Scientist: The target is an N-acetyltransferase from the Terrabacteria group, possibly just one domain of it. How does a small helical binder cover a site that mixes greasy side chains, positive charges and exposed backbone, and repay the water it displaces?

The target sequence is: MEYTYLDHELYIMKEEHHYLLHVTFPLYDTGVVNINHTFVDPSLRGQGVASKMMHETMKFLQSKDLKVVATCPYAVVWLKKHKEYQSMIRQDLMDHLGTECVI

The starting minibinder, of 74 residues, is: QSEIEERFEQFVDLFADLLEDDDDDGGDEVEEEIIKLMIRFFRRVRSGEDKRRLFEIFNRRFNRDIVRKIFYAN

Backbone model:
């Protein structure tokens, strides 16, 4: 599967308007994006695909020298598990955010 | 059936997948964070009918001990 990378989203699309995978990360502050939405098509759940998608997202953001906050509940928990990305997280900003997305 | 229920079901599926990946030493920390998020989420659900429906979705994928910690806080 090949990802499409845009400024504030990353996805794999099966057909027009049908995402297999989708992550959005709009700008939150200068140099900081908010991972606020994650989607995995039901056919791909239970296969480690969501975690691979998150790794791809973090590597893309890292290549852009961006820092992150997260309001998507899955991203919040995933980042706590994956401490290799801890230096990219603006925890000071996240402490002021609530969870905005029910996946 | 509702859009909220479908999004919650995805959330539940993805969190269950995180817990099933036990090769990482962070499993208990992940479980605790999931419990914290669910406690906050269910406090904000105003409709008793919506709360019951979402509870049923969560209860299908998560074991009794986790469910008890979220809903009975003992």

Colleague: Each substitution tests that balance against the current lead, the best design so far. All structures and changes in binding here are predictions, not measurements.

Scientist: What does F41K, in the binder's second helix, do in the first round?

Colleague: It ranks worse. F41 has no stable contact, and lysine only grazes target P73 and C101. Elsewhere, binder E29 loses its salt bridge to target K83, which may contribute.

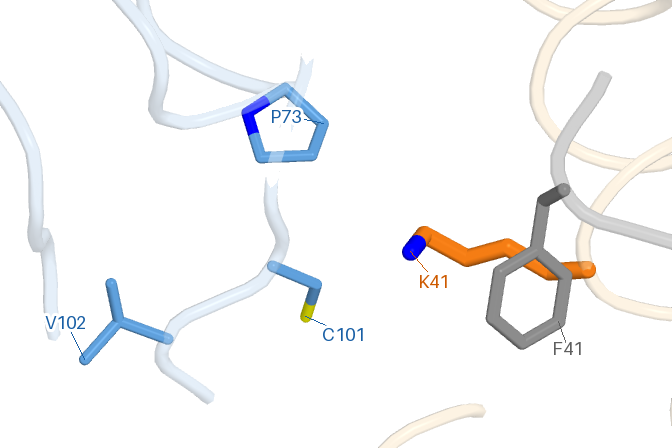
F41K near target P73, C101 and V102, with the old side chain gray, the new one orange and target residues blue. Dashes in these pictures mark polar contacts in a single prediction; the text follows the consensus of the predictions, so the two can differ.

Scientist: And D13S/F15N, in the first helix?

Colleague: That pair ranks far worse. Serine gives up the salt bridge to target R45. F15 lies against target P73, Y74 and V77, whereas asparagine reaches only V77. Either loss could matter, and new contacts elsewhere don't compensate.

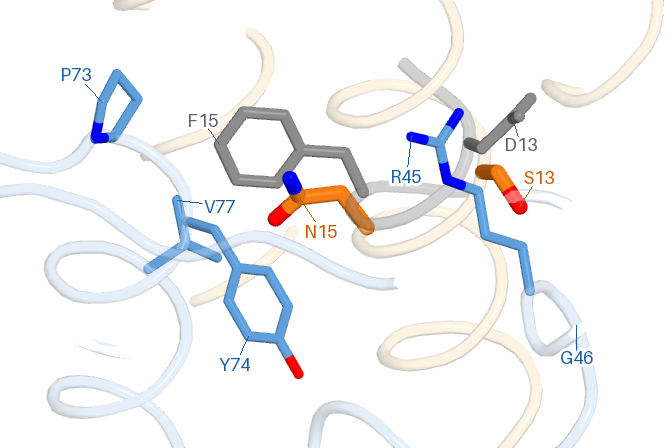
D13S/F15N with target R45, P73, Y74 and V77.

Scientist: What about E33S, in the second helix?

Colleague: The ranking is essentially unchanged. Glutamate rests against target V77 and K80; serine still touches V77 and hydrogen-bonds to K80. A long acidic side chain seems dispensable here.

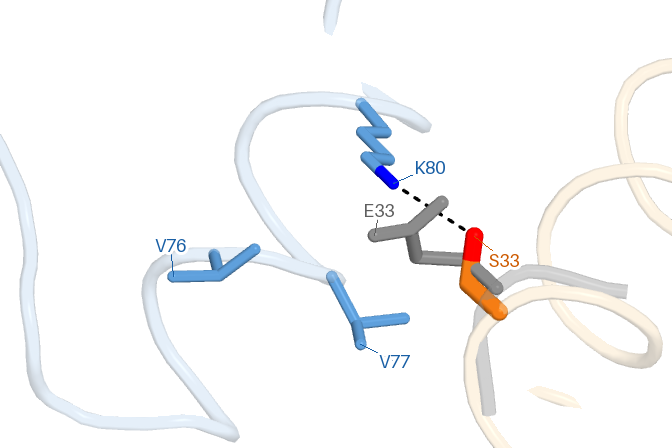
E33S beside target V76, V77 and K80.

Scientist: How does E9Y/I34T fare, with a substitution in each helix?

Colleague: It is expected to hurt badly. The complex can't be modelled with confidence, so the new contacts are unknown. E9 only brushes target R45, while I34 touches target V77. A smaller, polar threonine might weaken that hydrophobic contact, but the tyrosine could also be responsible.

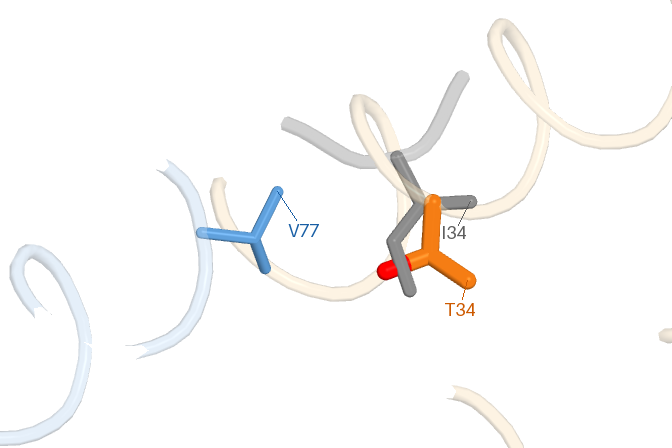
I34T beside target V77.

Scientist: Then Q10D/F15L?

Colleague: Worse than the lead. Q10 hydrogen-bonds to the backbone of target strand residues T38 and V40, and to R45. Aspartate gains a salt bridge with R45 but loses the strand, while leucine at 15 merely skims target P73 and Y74. The added charge pairing apparently can't cover the losses.

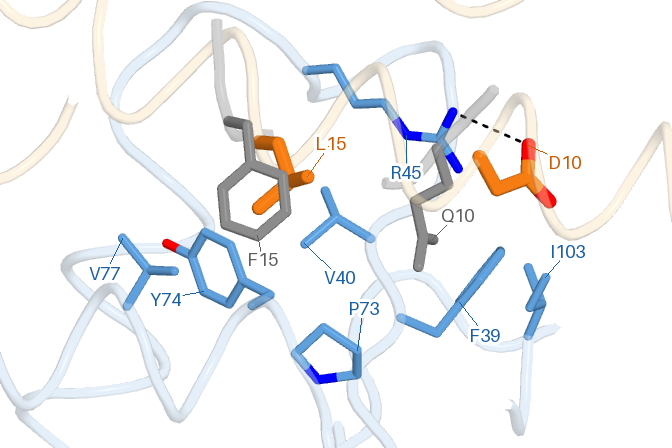
Q10D/F15L with target F39, V40, R45, P73 and Y74.

Scientist: Suppose the first helix carries F15A/L18F.

Colleague: It ranks much worse, with no reliable placement of the binder. In the lead, L18 nestles against target Y74, V77 and W78, next to F15's contacts. Shrinking one side chain and enlarging the other may spoil their shared fit.

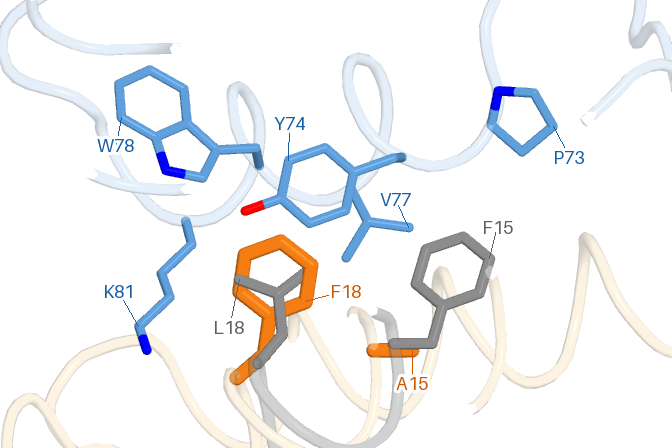
F15A/L18F with target P73, Y74, V77 and W78.

Scientist: What happens with D13Y/F15V?

Colleague: It ranks about level, so the lead stays. Tyrosine lies against target R45 without a salt bridge, and valine keeps only target V77. Contacts appear elsewhere, including binder R40 with the backbone of target G98. So neither that salt bridge nor the ring at 15 looks indispensable.

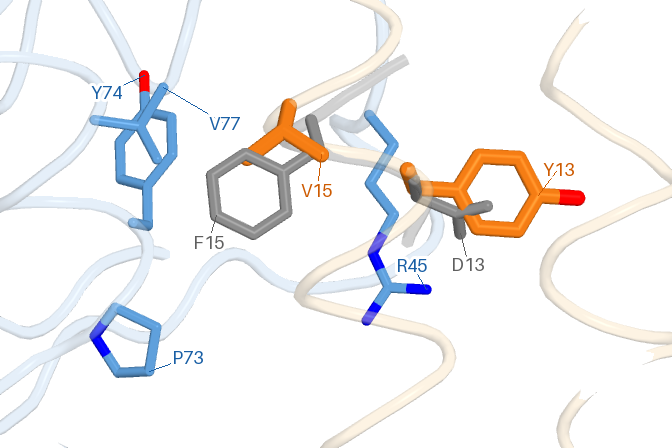
D13Y/F15V with target R45, P73, Y74 and V77.

Scientist: And the round with L18R/E33Y?

Colleague: A large drop in rank, and no trustworthy complex. Arginine would bring charge to the hydrophobic spot L18 fills, near positive target K81. That is a plausible cause, though the tyrosine replacing E33 beside target V77 and K80 can't be cleared.

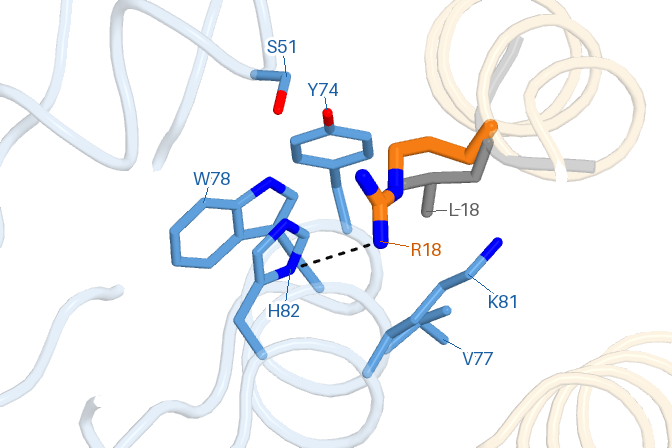
L18R with target Y74, V77, W78 and K81.

Scientist: How about R7A/Q10N, both in the first helix?

Colleague: This is expected to hurt. Alanine loses R7's faint touch on target V102 and I103. Asparagine, a carbon shorter than glutamine, keeps hydrogen bonds to target T38 and R45 but misses V40, so reach may matter.

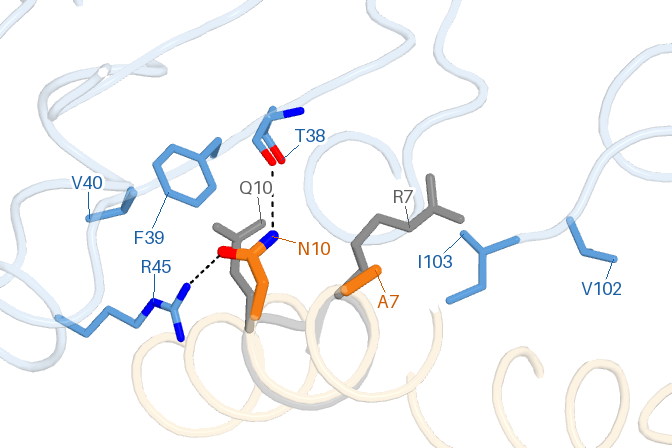
R7A/Q10N with target T38, V40, R45, V102 and I103.

Scientist: What of F41L/R44W, in the second helix?

Colleague: It ranks worse. Neither position holds a stable contact before or after, so any effect is probably indirect: binder Q10 loses its bond to target T38, and binder E33 leaves target V77.

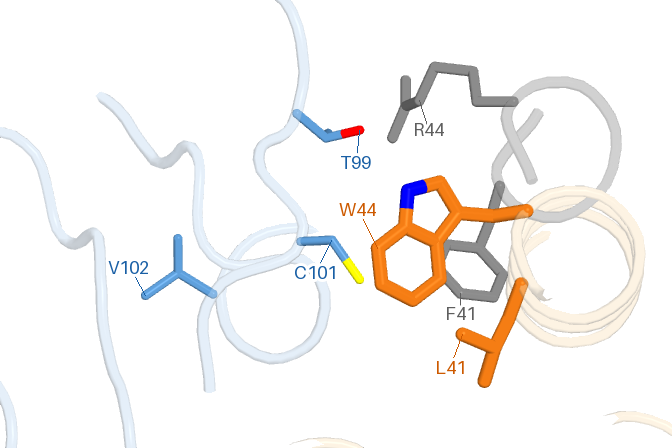
F41L/R44W near target T99, C101 and V102.

Scientist: And Q10N/E33L?

Colleague: That also ranks below the lead. Here asparagine keeps both backbone bonds, to target T38 and V40, but loses R45. Leucine touches target V77 and K80, as glutamate does. In neither round does asparagine reproduce glutamine's whole network, though it is never changed alone.

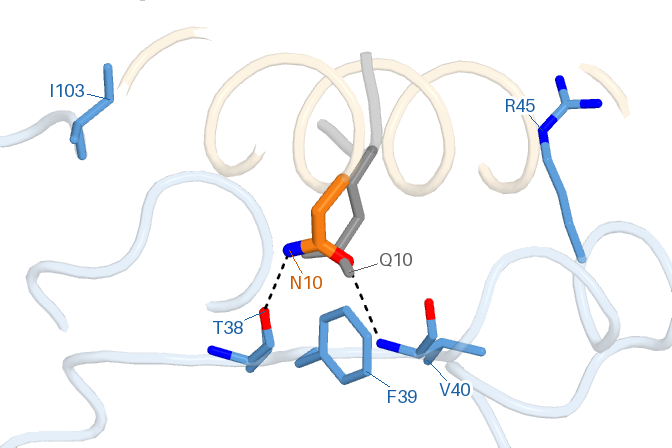
Q10N with target T38, F39, V40 and R45.

Scientist: What comes of L18F/V30E, in the first and second helices?

Colleague: It is expected to hurt considerably. Phenylalanine touches target V77, W78 and K81, but loses Y74 and the backbone bond to K81. Glutamate at 30 trades target V77 for a salt bridge with K81. Binder D22 also pairs with K81, while binder D21 and E29 lose their salt bridges. The new charge pairs seem poor compensation for disturbed packing.

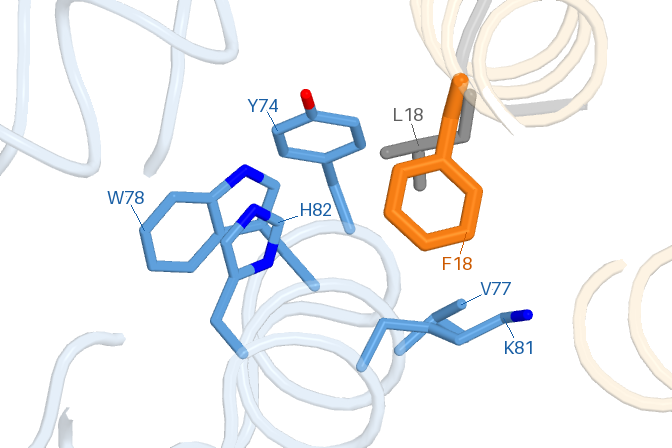
L18F with target Y74, V77, W78 and K81.

Scientist: Where does Q10K/F15Y land?

Colleague: Far down the ranking, with the binding mode unresolved. Lysine can't accept hydrogen bonds as glutamine does, and would put positive charge near target R45. Tyrosine adds a hydroxyl by the hydrophobic patch. This round can't separate them.

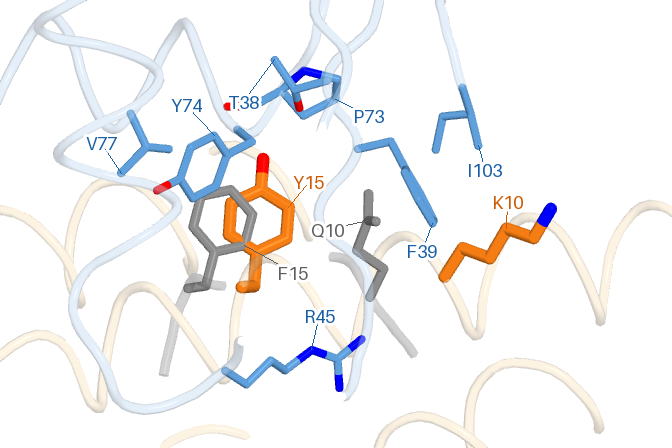
Q10K/F15Y with target T38, R45, P73 and Y74.

Scientist: And L18A/E33L?

Colleague: It ranks far worse. Alanine keeps the backbone bond to target K81 but loses Y74, V77 and W78, and binder D21 loses its salt bridge. Leucine at 33 keeps its neighbours and adds target V76, so I suspect the space vacated at 18.

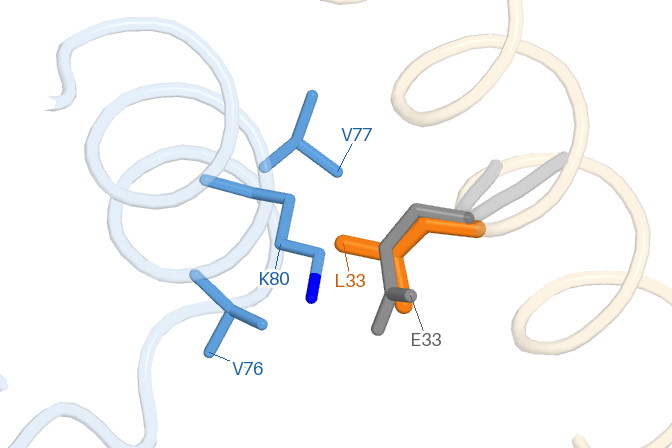
E33L beside target V76, V77 and K80.

Scientist: What does F11L do, in the first helix?

Colleague: It ranks better and becomes the current lead. Phenylalanine touches target P73 and I103; leucine keeps both and adds Y74. A branched side chain probably fits this hydrophobic spot more closely than a flat ring.

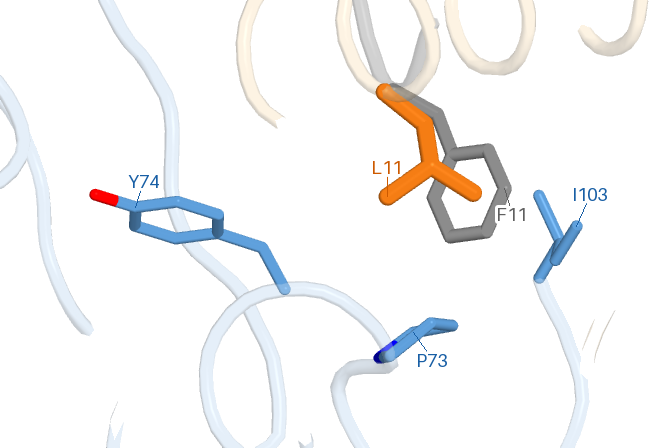
F11L with target P73, Y74 and I103.

Scientist: On that lead, how does F15Y/E29D do?

Colleague: There is no real change in rank, so it isn't kept. Tyrosine loses target Y74 but hydrogen-bonds to the backbone of target P73, and aspartate drops the salt bridge to target K83. Tyrosine's tolerance here casts suspicion on Q10K earlier, although the background differs.

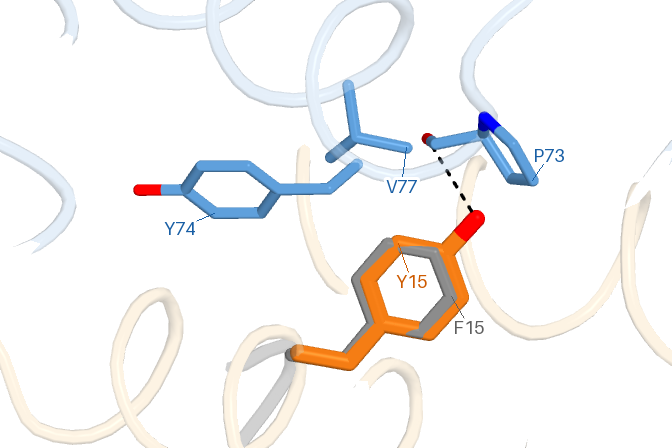
F15Y with target P73, Y74 and V77.

Scientist: What about G26N/L37H, in the connecting loop and second helix?

Colleague: The pair is expected to help, and is carried forward. Asparagine brushes target K81 and K83, where glycine has no lasting contact. Histidine settles against target P73, which leucine only grazes in the preceding lead. Binder I4 also gains target I103, while F15 loses target Y74. Either substitution could account for the gain.

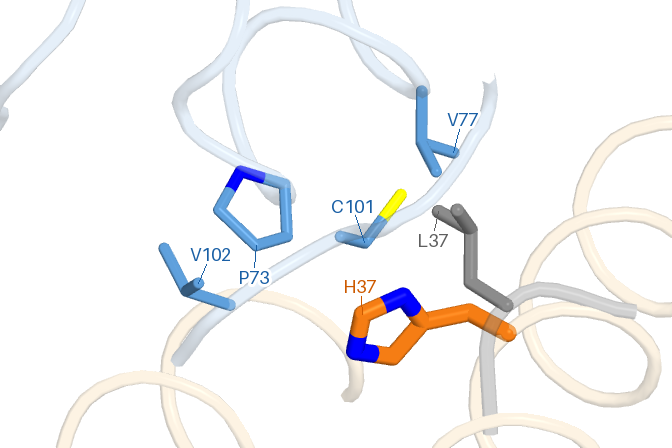
L37H with target P73, V77, C101 and V102.

Scientist: And D17E/V30I, one in each helix?

Colleague: It ranks better, giving a new lead. Each side chain grows by a carbon. Glutamate keeps the hydrogen bond to target G46's backbone and now also rests against that residue. Isoleucine extends valine's contact with target K81 to V77 and K80. Extra reach with the same chemistry may explain it, though the credit can't be divided.

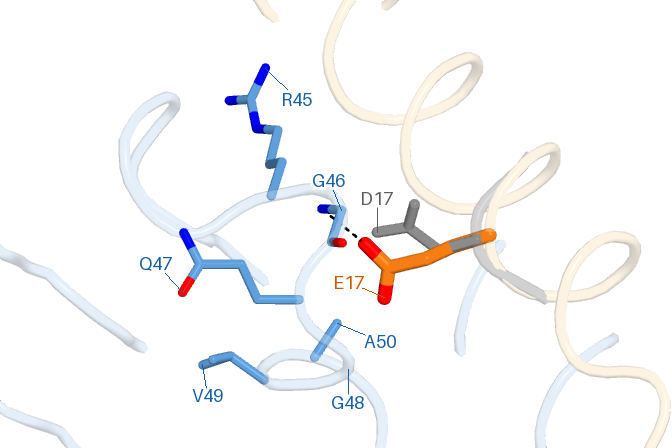
D17E with target R45, G46 and Q47.

Scientist: What does L11Q do?

Colleague: It ranks far worse, and leucine stays. Glutamine hydrogen-bonds to target T38 and the backbone of Y74, but gives up the hydrophobic contacts with P73, Y74 and I103. Those bonds probably don't repay stripping water from an amide.

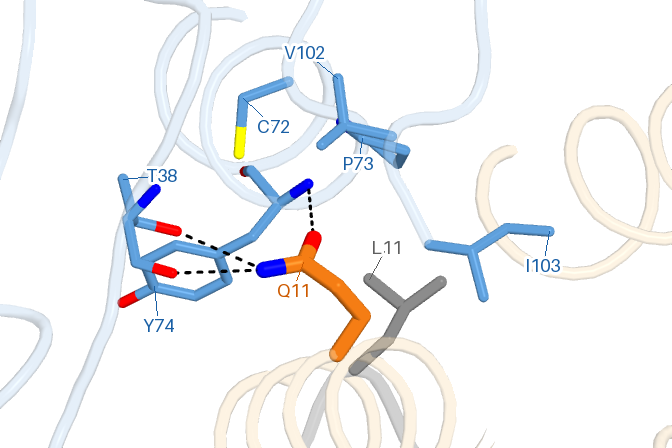
L11Q with target T38, P73, Y74 and I103.

Scientist: Which design comes out best overall?

Colleague: The one carrying F11L/D17E/G26N/V30I/L37H. It ranks far better than the start, and its interface is confidently predicted.

Its sequence is: QSEIEERFEQLVDLFAELLEDDDDDNGDEIEEEIIKHMIRFFRRVRSGEDKRRLFEIFNRRFNRDIVRKIFYAN

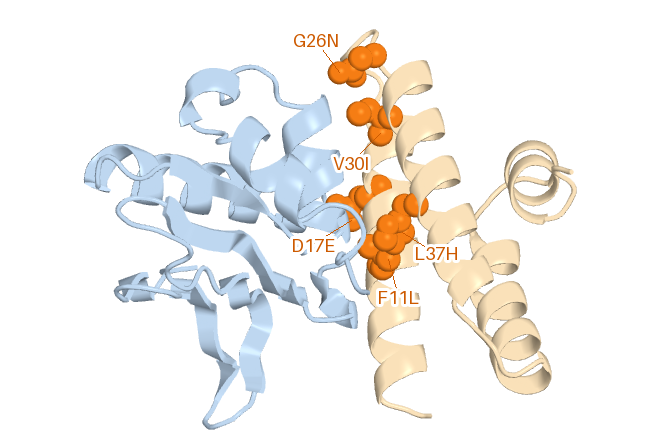
The final complex, with the target pale blue, the binder pale orange and side chains that differ from the start as orange spheres.

Scientist: So what does this target want from a binder?

Colleague: The predictions favor hydrophobic cover for target P73, Y74, V77 and W78, supplied by binder L11, L14, F15, L18 and I30. Leucine at 11 has the cleanest evidence. Every replacement of L18 fares badly, though always in a pair, and L14 is untested. Position 15 accepts valine or tyrosine in some combinations.

Around that core, they favor glutamine at 10 for the target's T38 and V40 backbone, and E17 for its G46. H37 against target P73 and N26 by target K81 are supported only jointly. Salt bridges from binder positions 13, 29 and 33 look negotiable. The models disfavor a polar side chain at 11, lysine at 41 and, less certainly, changing size or charge at 10 or 18. A new hydrogen bond or salt bridge is not expected to rescue lost hydrophobic fit.